The site on the DUF7793 domain-containing protein from unclassified Aequorivita posed a mixed chemical problem: a binder had to satisfy the backbone hydrogen-bonding groups of an exposed strand, cover the hydrophobic side chains around it and accommodate nearby charges. All structures and binding outcomes described here were computed from predicted interfaces, not measured.

Target sequence: MERVLETEFCKFWTDGDILYIIYKPIEYLDIDIAKNIVSSRLRFQQGRKQVIFCDTRGIMDSSKIARDYLALEGSILTQKIAIFDDRKFATVMLKYYLFRNVPIVPTAIFTNRDDAITFLRIN

Starting nanobody (VHH): QVQLQESGGGLVQAGGSLTLSCAVSGLTFSNYAMGWFRQAPGKEREFVAAIASNGSFSYYTDSVKGRFTISRDNAKNTVFLQMNSLKPEDTAVYYCAADYSPPNVISVSEEGFEYWGQGTQVTVSS

Modelled complex:
């Protein structure tokens, strides 16, 4: 049975070495929400370093301090990150975010979910 | 006046090798991830490989893993695709593309690439 954690803001589950993170609808992601998301992820990972599938389509807006927090604390226990978002302008907005918060692990942006999963495959 | 110019295409026998080059001008090359796409007759253009702006990692479509190698020389504003063990199904027009991205970041879909070359034909005969 696949382990699942669902919070007010995210749904998490693991399939093999891939940690799936699906953002729920969030009109404005503030620092308190960011802290909740990171805390939940780290608790769910139980000290394991994982490759991350992240569906960001639920995020409508965010504060600078929340984005900075996610970039700094959100890279803990990660090996590789695939970001899936097929909304118009999402790739441009994600690149802007990633220019301000340069990842320390390989990171790829996808508009196709299956391609994102393929990128994350171990081996 | 951004320009991406592919070269090195041609006719080659199955099992052979080719190296494609793409010379880039009119942009700050080190700020761009680079990609190769290909389009076979009657098919949609598909992703082949990409390399991050700082060269830190590369990603390949499954059908070319282990046979193709993407590389870049930021001093020469050039990206390469080394194609080994070529098969008839590798026959296509190959396109170089540029993706404005920070270090350690690539895009895999066409929507992430804003500049494209004219393409170079690769034909692999049996």
């Amino acid at each position: 049975m696949e382990r699942v954690l669902e919070t007010e803001f995210c749904k998490f589950w693991t399939d093999g070495d891939i940690l799936y993170i699906i953002y729920k609808p969030i009109e404005y992601l503030d620092i308190d929400i960011a802290k909740n998301i990171v805390s939940s992820r780290l608790r769910f990972q139980q000290g394991r370093k994982q490759v991350i599938f992240c569906d960001t389509r639920g995020i409508m807006d965010s504060s600078k301090i929340a984005r900075d927090y996610l970039a700094l604390e959100g890279s803990i226990l990660t090996q590789k990150i695939a970001i899936f978002d097929d909304r118009k302008f999402a790739t441009v907005m994600l690149k802007y975010y990633l220019f301000r918060n340069v990842p320390i692990v390989p990171t790829a942006i996808f508009t196709n979910r299956d391609d994102a999963i393929t990128f994350l495959r171990i081996n | 006046q951004v320009q991406l110019q592919e070269s090195g295409g041609g006719l080659v026998q199955a099992g052979g090798s080719l190296t494609l080059s793409c010379a880039v001008s009119g942009l700050t090359f080190s700020n761009y991830a680079m990609g190769w796409f290909r389009q076979a007759p009657g098919k949609e253009r598909e992703f082949v490989a990409a390399i991050a702006s700082n060269g830190s990692f590369s990603y390949y479509t499954d059908s070319v893993k282990g046979r193709f190698t993407i590389s870049r020389d930021n001093a020469k504003n050039t990206v390469f695709l080394q194609m080994n063990s070529l098969k008839p199904e590798d026959t296509a027009v190959y396109y170089c593309a540029a993706d404005y991205s920070p270090p350690n970041v690539i895009s895999v879909s066409e929507e992430g690439f804003e500049y494209w070359g004219q393409g170079t034909q690769v034909t692999v005969s049996s």

Residues were numbered sequentially along each chain, not by an antibody scheme. In the starting model, binder N104 and I106 in CDR3 paired backbone to backbone with target T107 and I109, and binder D99 formed a salt bridge with target K95. From CDR2, F57 and Y59 lay against target F119.

The first candidate carried Y100W in CDR3, and computed binding went up. Tyrosine had rested on target F99, whereas tryptophan also reached target K95 and Y96 and gained a backbone hydrogen bond to K95. The larger ring probably covered more of this helical surface. The change was carried forward.

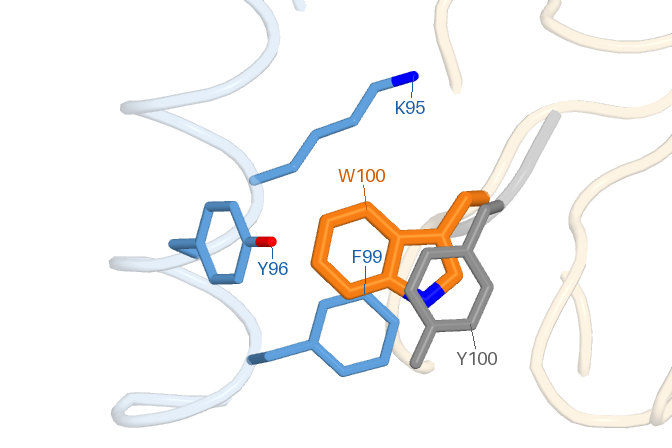
Y100W is shown with the old side chain in gray, the new one in orange and target K95, Y96 and F99 in blue. Here and below, any dashes link polar atoms that lie close in one sampled model; the text follows the consensus of the predictions, so the two can differ.

S107I, also in CDR3, was expected to reduce affinity. Serine's hydrogen bond to target K95 gave way to nonpolar contact with target T91, K95 and I109. Binder Y59 gained contacts, but binder W100, I106 and S109 each lost some. The added packing apparently did not repay these losses, so serine stayed.

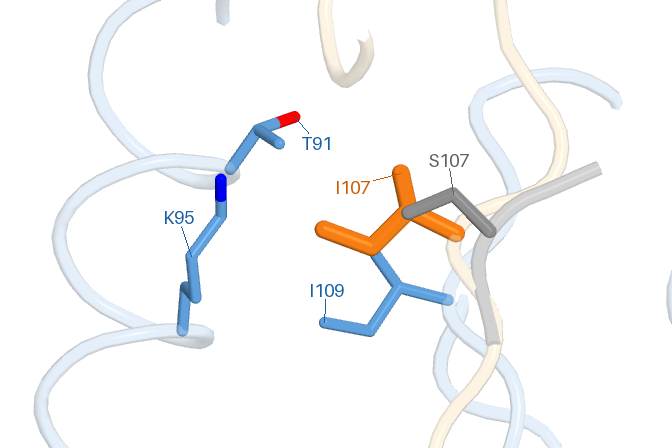
S107I is shown with target T91, K95 and I109.

With Y59K+G112T, spanning CDR2 and CDR3, computed binding fell sharply. Tyrosine had contacted target F119 and I122, and the glycine backbone had hydrogen-bonded to target K95. The altered binder could not be placed reliably on the target, so neither change could be singled out, and both were dropped.

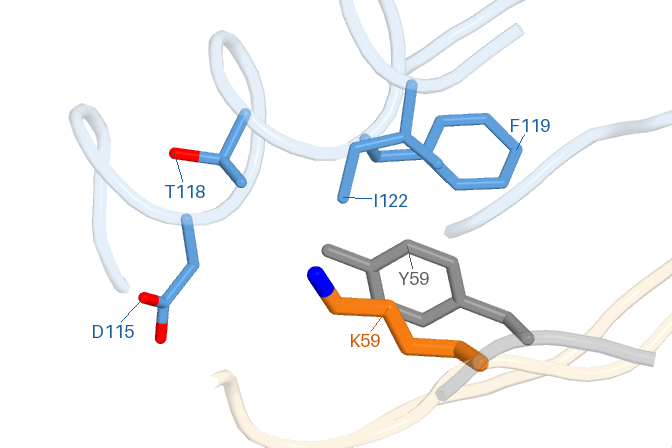
Y59K is shown with target D115, T118, F119 and I122.

The CDR3 change S109A lowered computed binding. Serine had hydrogen-bonded to both the backbone and side chain of target T111, which alanine only grazed. Loss of the hydroxyl was the likely cost in this background, and serine was retained.

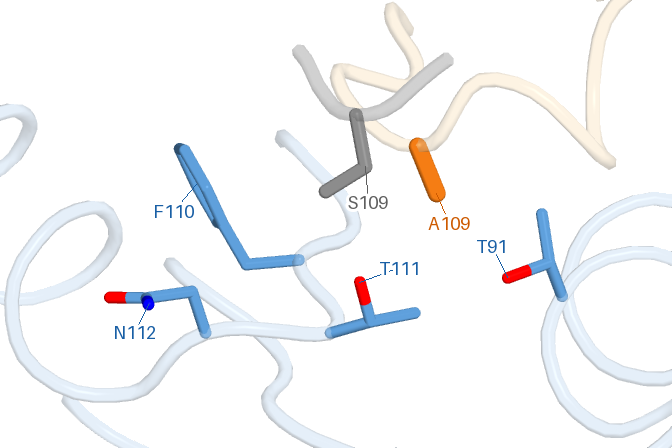
S109A is shown with target T91, F110, T111 and N112.

Y59Q in CDR2 was expected to reduce affinity greatly and was discarded. Glutamine still touched target F119 but no longer reached target I122, and binder S109 lost a hydrogen bond to target T111. A long, flexible polar side chain may have suited this hydrophobic patch poorly.

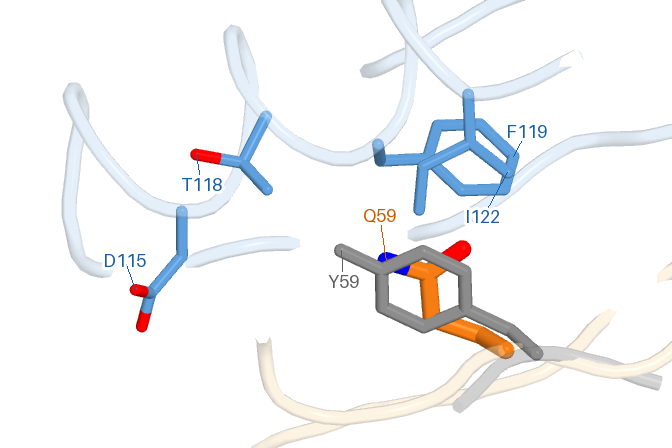
Y59Q is shown with target D115, T118, F119 and I122.

Y59T, at the same position, raised computed binding. Like glutamine, threonine kept target F119 and lost I122, so that loss alone could not explain the previous result. This time the binder framework gained hydrogen bonds, from T61 to target D115 and from K65 to the backbone of target T118 and R121, although binder W100 and I106 shed some packing. The short, branched side chain perhaps let the framework settle closer. Y59T+Y100W became the best design so far.

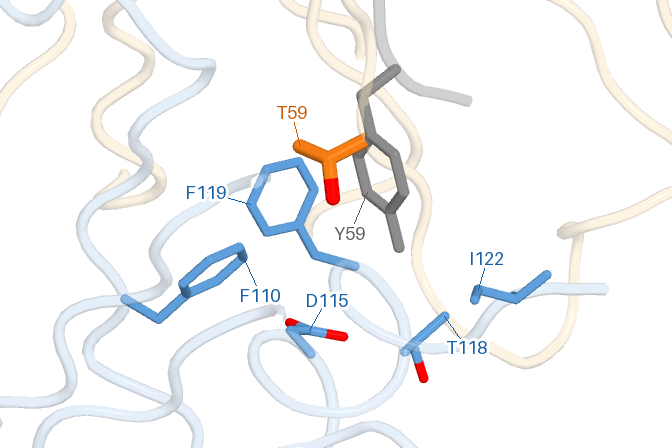
Y59T is shown with target F110, D115, T118, F119 and I122.

When P102Y was introduced into CDR3, computed binding dropped steeply. Proline had nestled against target L98 and F99, but tyrosine met target V102 instead. Binder W100 also lost target F99, and binder V105 lost target L98, suggesting that the compact proline seated this part of the loop. Proline was kept.

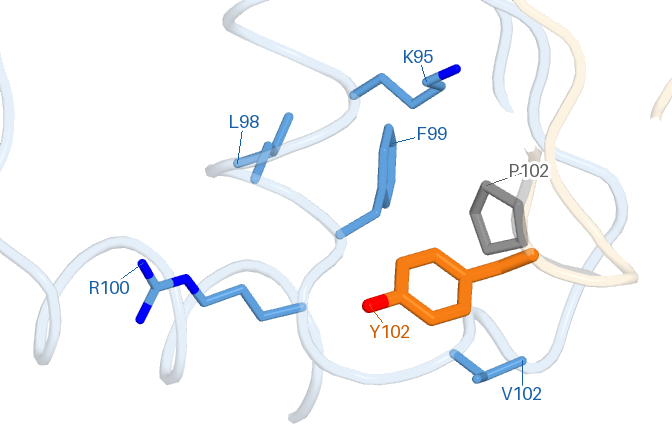
P102Y is shown with target K95, L98, F99, R100 and V102.

The candidate with V105Y in CDR3 showed a large fall in computed binding and was set aside. Valine had bridged target L98 and P103. Tyrosine kept L98 but traded P103 for target K95 and I109, while binder S107 lost its own contact with I109. The ring was probably too bulky for the space that valine filled.

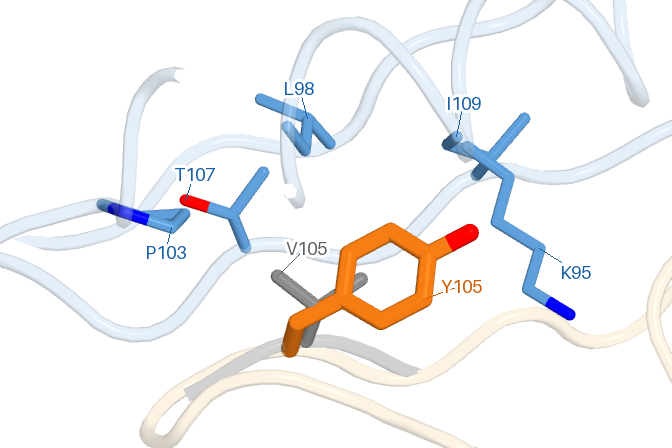
V105Y is shown with target K95, L98, P103, T107 and I109.

Together, the CDR3 changes N104Q+S109D were expected to reduce affinity substantially. Glutamine preserved the backbone pairing with target T107 but left target P103, hydrogen-bonding to the backbone of target I104 instead. Aspartate engaged target T91 and T111, which serine by then only brushed, and hydrogen-bonded to T91. Either the longer amide or the new charge could have been responsible, and neither was adopted.

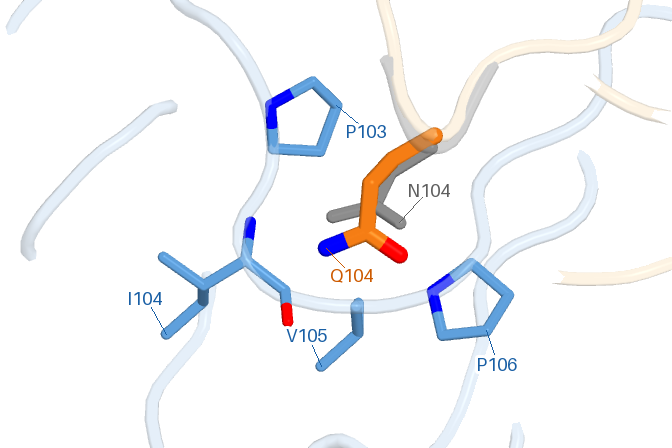
N104Q is shown with target P103, I104, V105 and P106.

F57H in CDR2 sent computed binding far down. Phenylalanine had lain against target P106, T107 and F119. Histidine retained P106 and F119 and exchanged the T107 packing for a hydrogen bond to its backbone. That bond apparently could not compensate for a smaller, more polar ring, so phenylalanine remained.

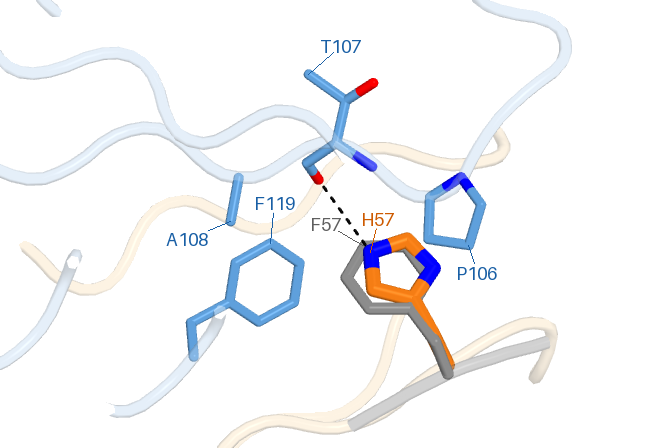
F57H is shown with target P106, T107, A108 and F119.

For P103D in the binder's CDR3, the expected reduction in affinity was large. Proline had sat against target V102, which aspartate scarcely reached, and binder K65 lost its hydrogen bond to target R121. A carboxylate was plausibly a poor partner for valine, and the change was rejected.

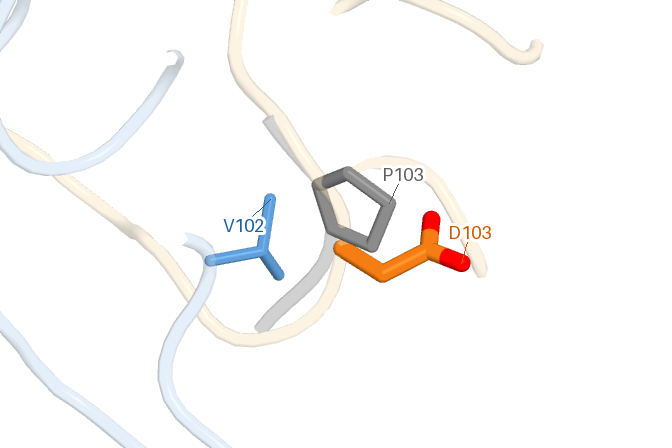
Binder P103D is shown with target V102.

P103Y, at the same binder position, also cut computed binding severely. Tyrosine made no stable target contact. Binder D62 and G112 gained hydrogen bonds while K65 and W100 lost some, and binder P102 shifted from target L98 toward V102. The two replacements together suggested that proline supplied loop shape as well as contact, and it stayed.

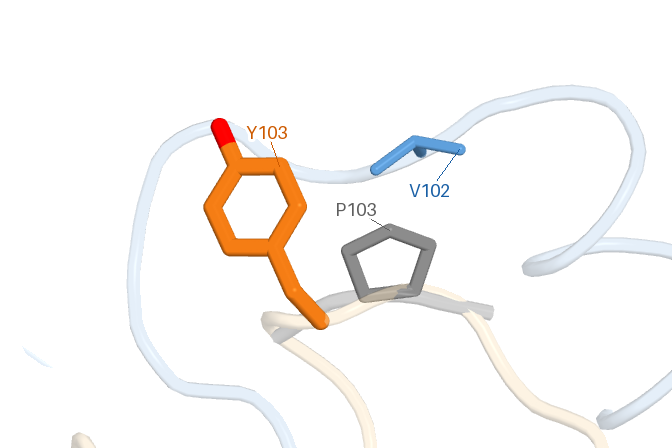
Binder P103Y is shown with target V102.

W100R+S107I in CDR3 was expected to enhance affinity. Arginine preserved tryptophan's backbone hydrogen bond to target K95 and its contact with target F99. Isoleucine touched target K95 and I109, where serine had touched only I109. S107I had earlier been unfavorable alone, but serine now had no hydrogen bond to K95 to forfeit, which may have altered the balance. Neither change could be credited separately, and both entered the best design so far.

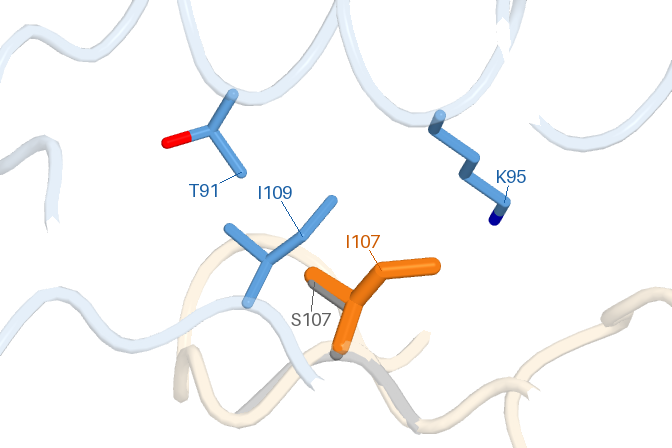
S107I is shown beside target T91, K95 and I109.

With I106G in CDR3, computed binding went down markedly. The backbone pairing with target T107 and I109 survived, and binder D62 and N104 gained contacts. However, binder K65 and R100 lost hydrogen bonds, and binder P102 left target L98. Glycine may have loosened a strand that the branched isoleucine held extended. Isoleucine was retained.

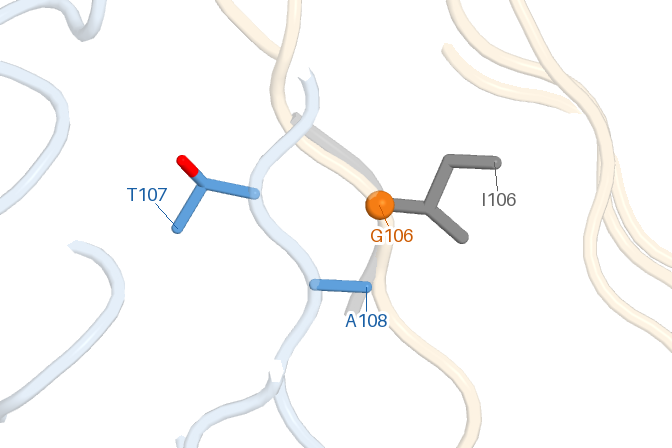
I106G is shown with target T107 and A108.

N104G in CDR3 was expected to reduce affinity and was not kept. Glycine maintained the backbone bond to target T107 but lost asparagine's packing against target P103 and its hydrogen bond to that residue's backbone. Asparagine thus appeared to anchor the loop there, a role that glutamine had not reproduced either.

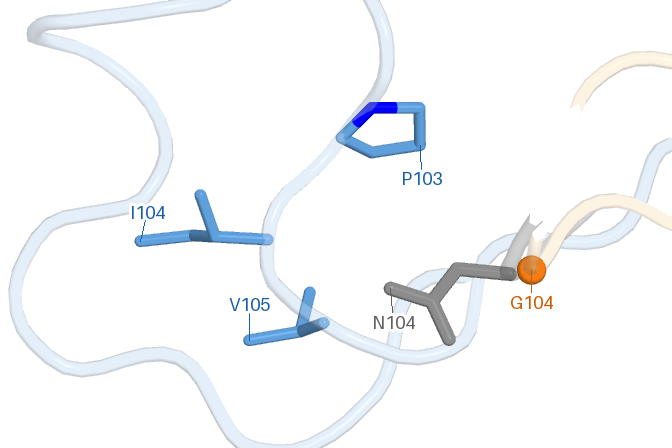
N104G is shown with target P103, I104 and V105.

The best design overall differed from the start by Y59T+Y100R+S107I. Its computed binding was far higher, and its interface was predicted with confidence.

Final nanobody: QVQLQESGGGLVQAGGSLTLSCAVSGLTFSNYAMGWFRQAPGKEREFVAAIASNGSFSTYTDSVKGRFTISRDNAKNTVFLQMNSLKPEDTAVYYCAADRSPPNVIIVSEEGFEYWGQGTQVTVSS

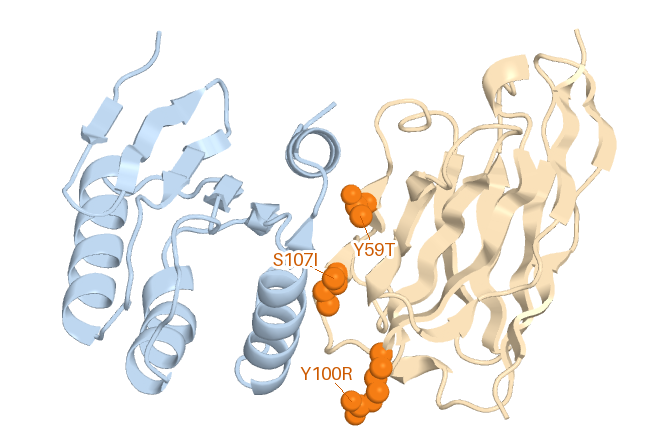
The final complex is shown with the target in pale blue, the binder in pale orange and the side chains changed by Y59T+Y100R+S107I as orange spheres.

The predictions favored a CDR3 that paired with target T107 and I109 through the backbones of binder N104, I106 and V108, with a short amide at position 104 and a branched hydrophobic side chain at 106. They favored compact nonpolar residues, binder P102, P103 and V105, over target L98, F99, V102 and P103. Target K95 was met by the acidic binder D99, while a large side chain at binder position 100 covered target F99. Isoleucine at binder position 107 was favored only alongside T59 and R100. Around target F119, the preferred binder residues were a nonpolar aromatic at 57 and a short threonine at 59, with framework T61, D62 and K65 making polar contacts to target D115, T118 and R121.

On the binder, the predictions argued against replacing either CDR3 proline, placing a bulky ring at 105, introducing glycine into the paired strand, or using a polar ring at 57 or a long polar side chain at 59. They also favored serine over alanine at 109. A new hydrogen bond was not by itself enough to raise computed binding when established packing was lost.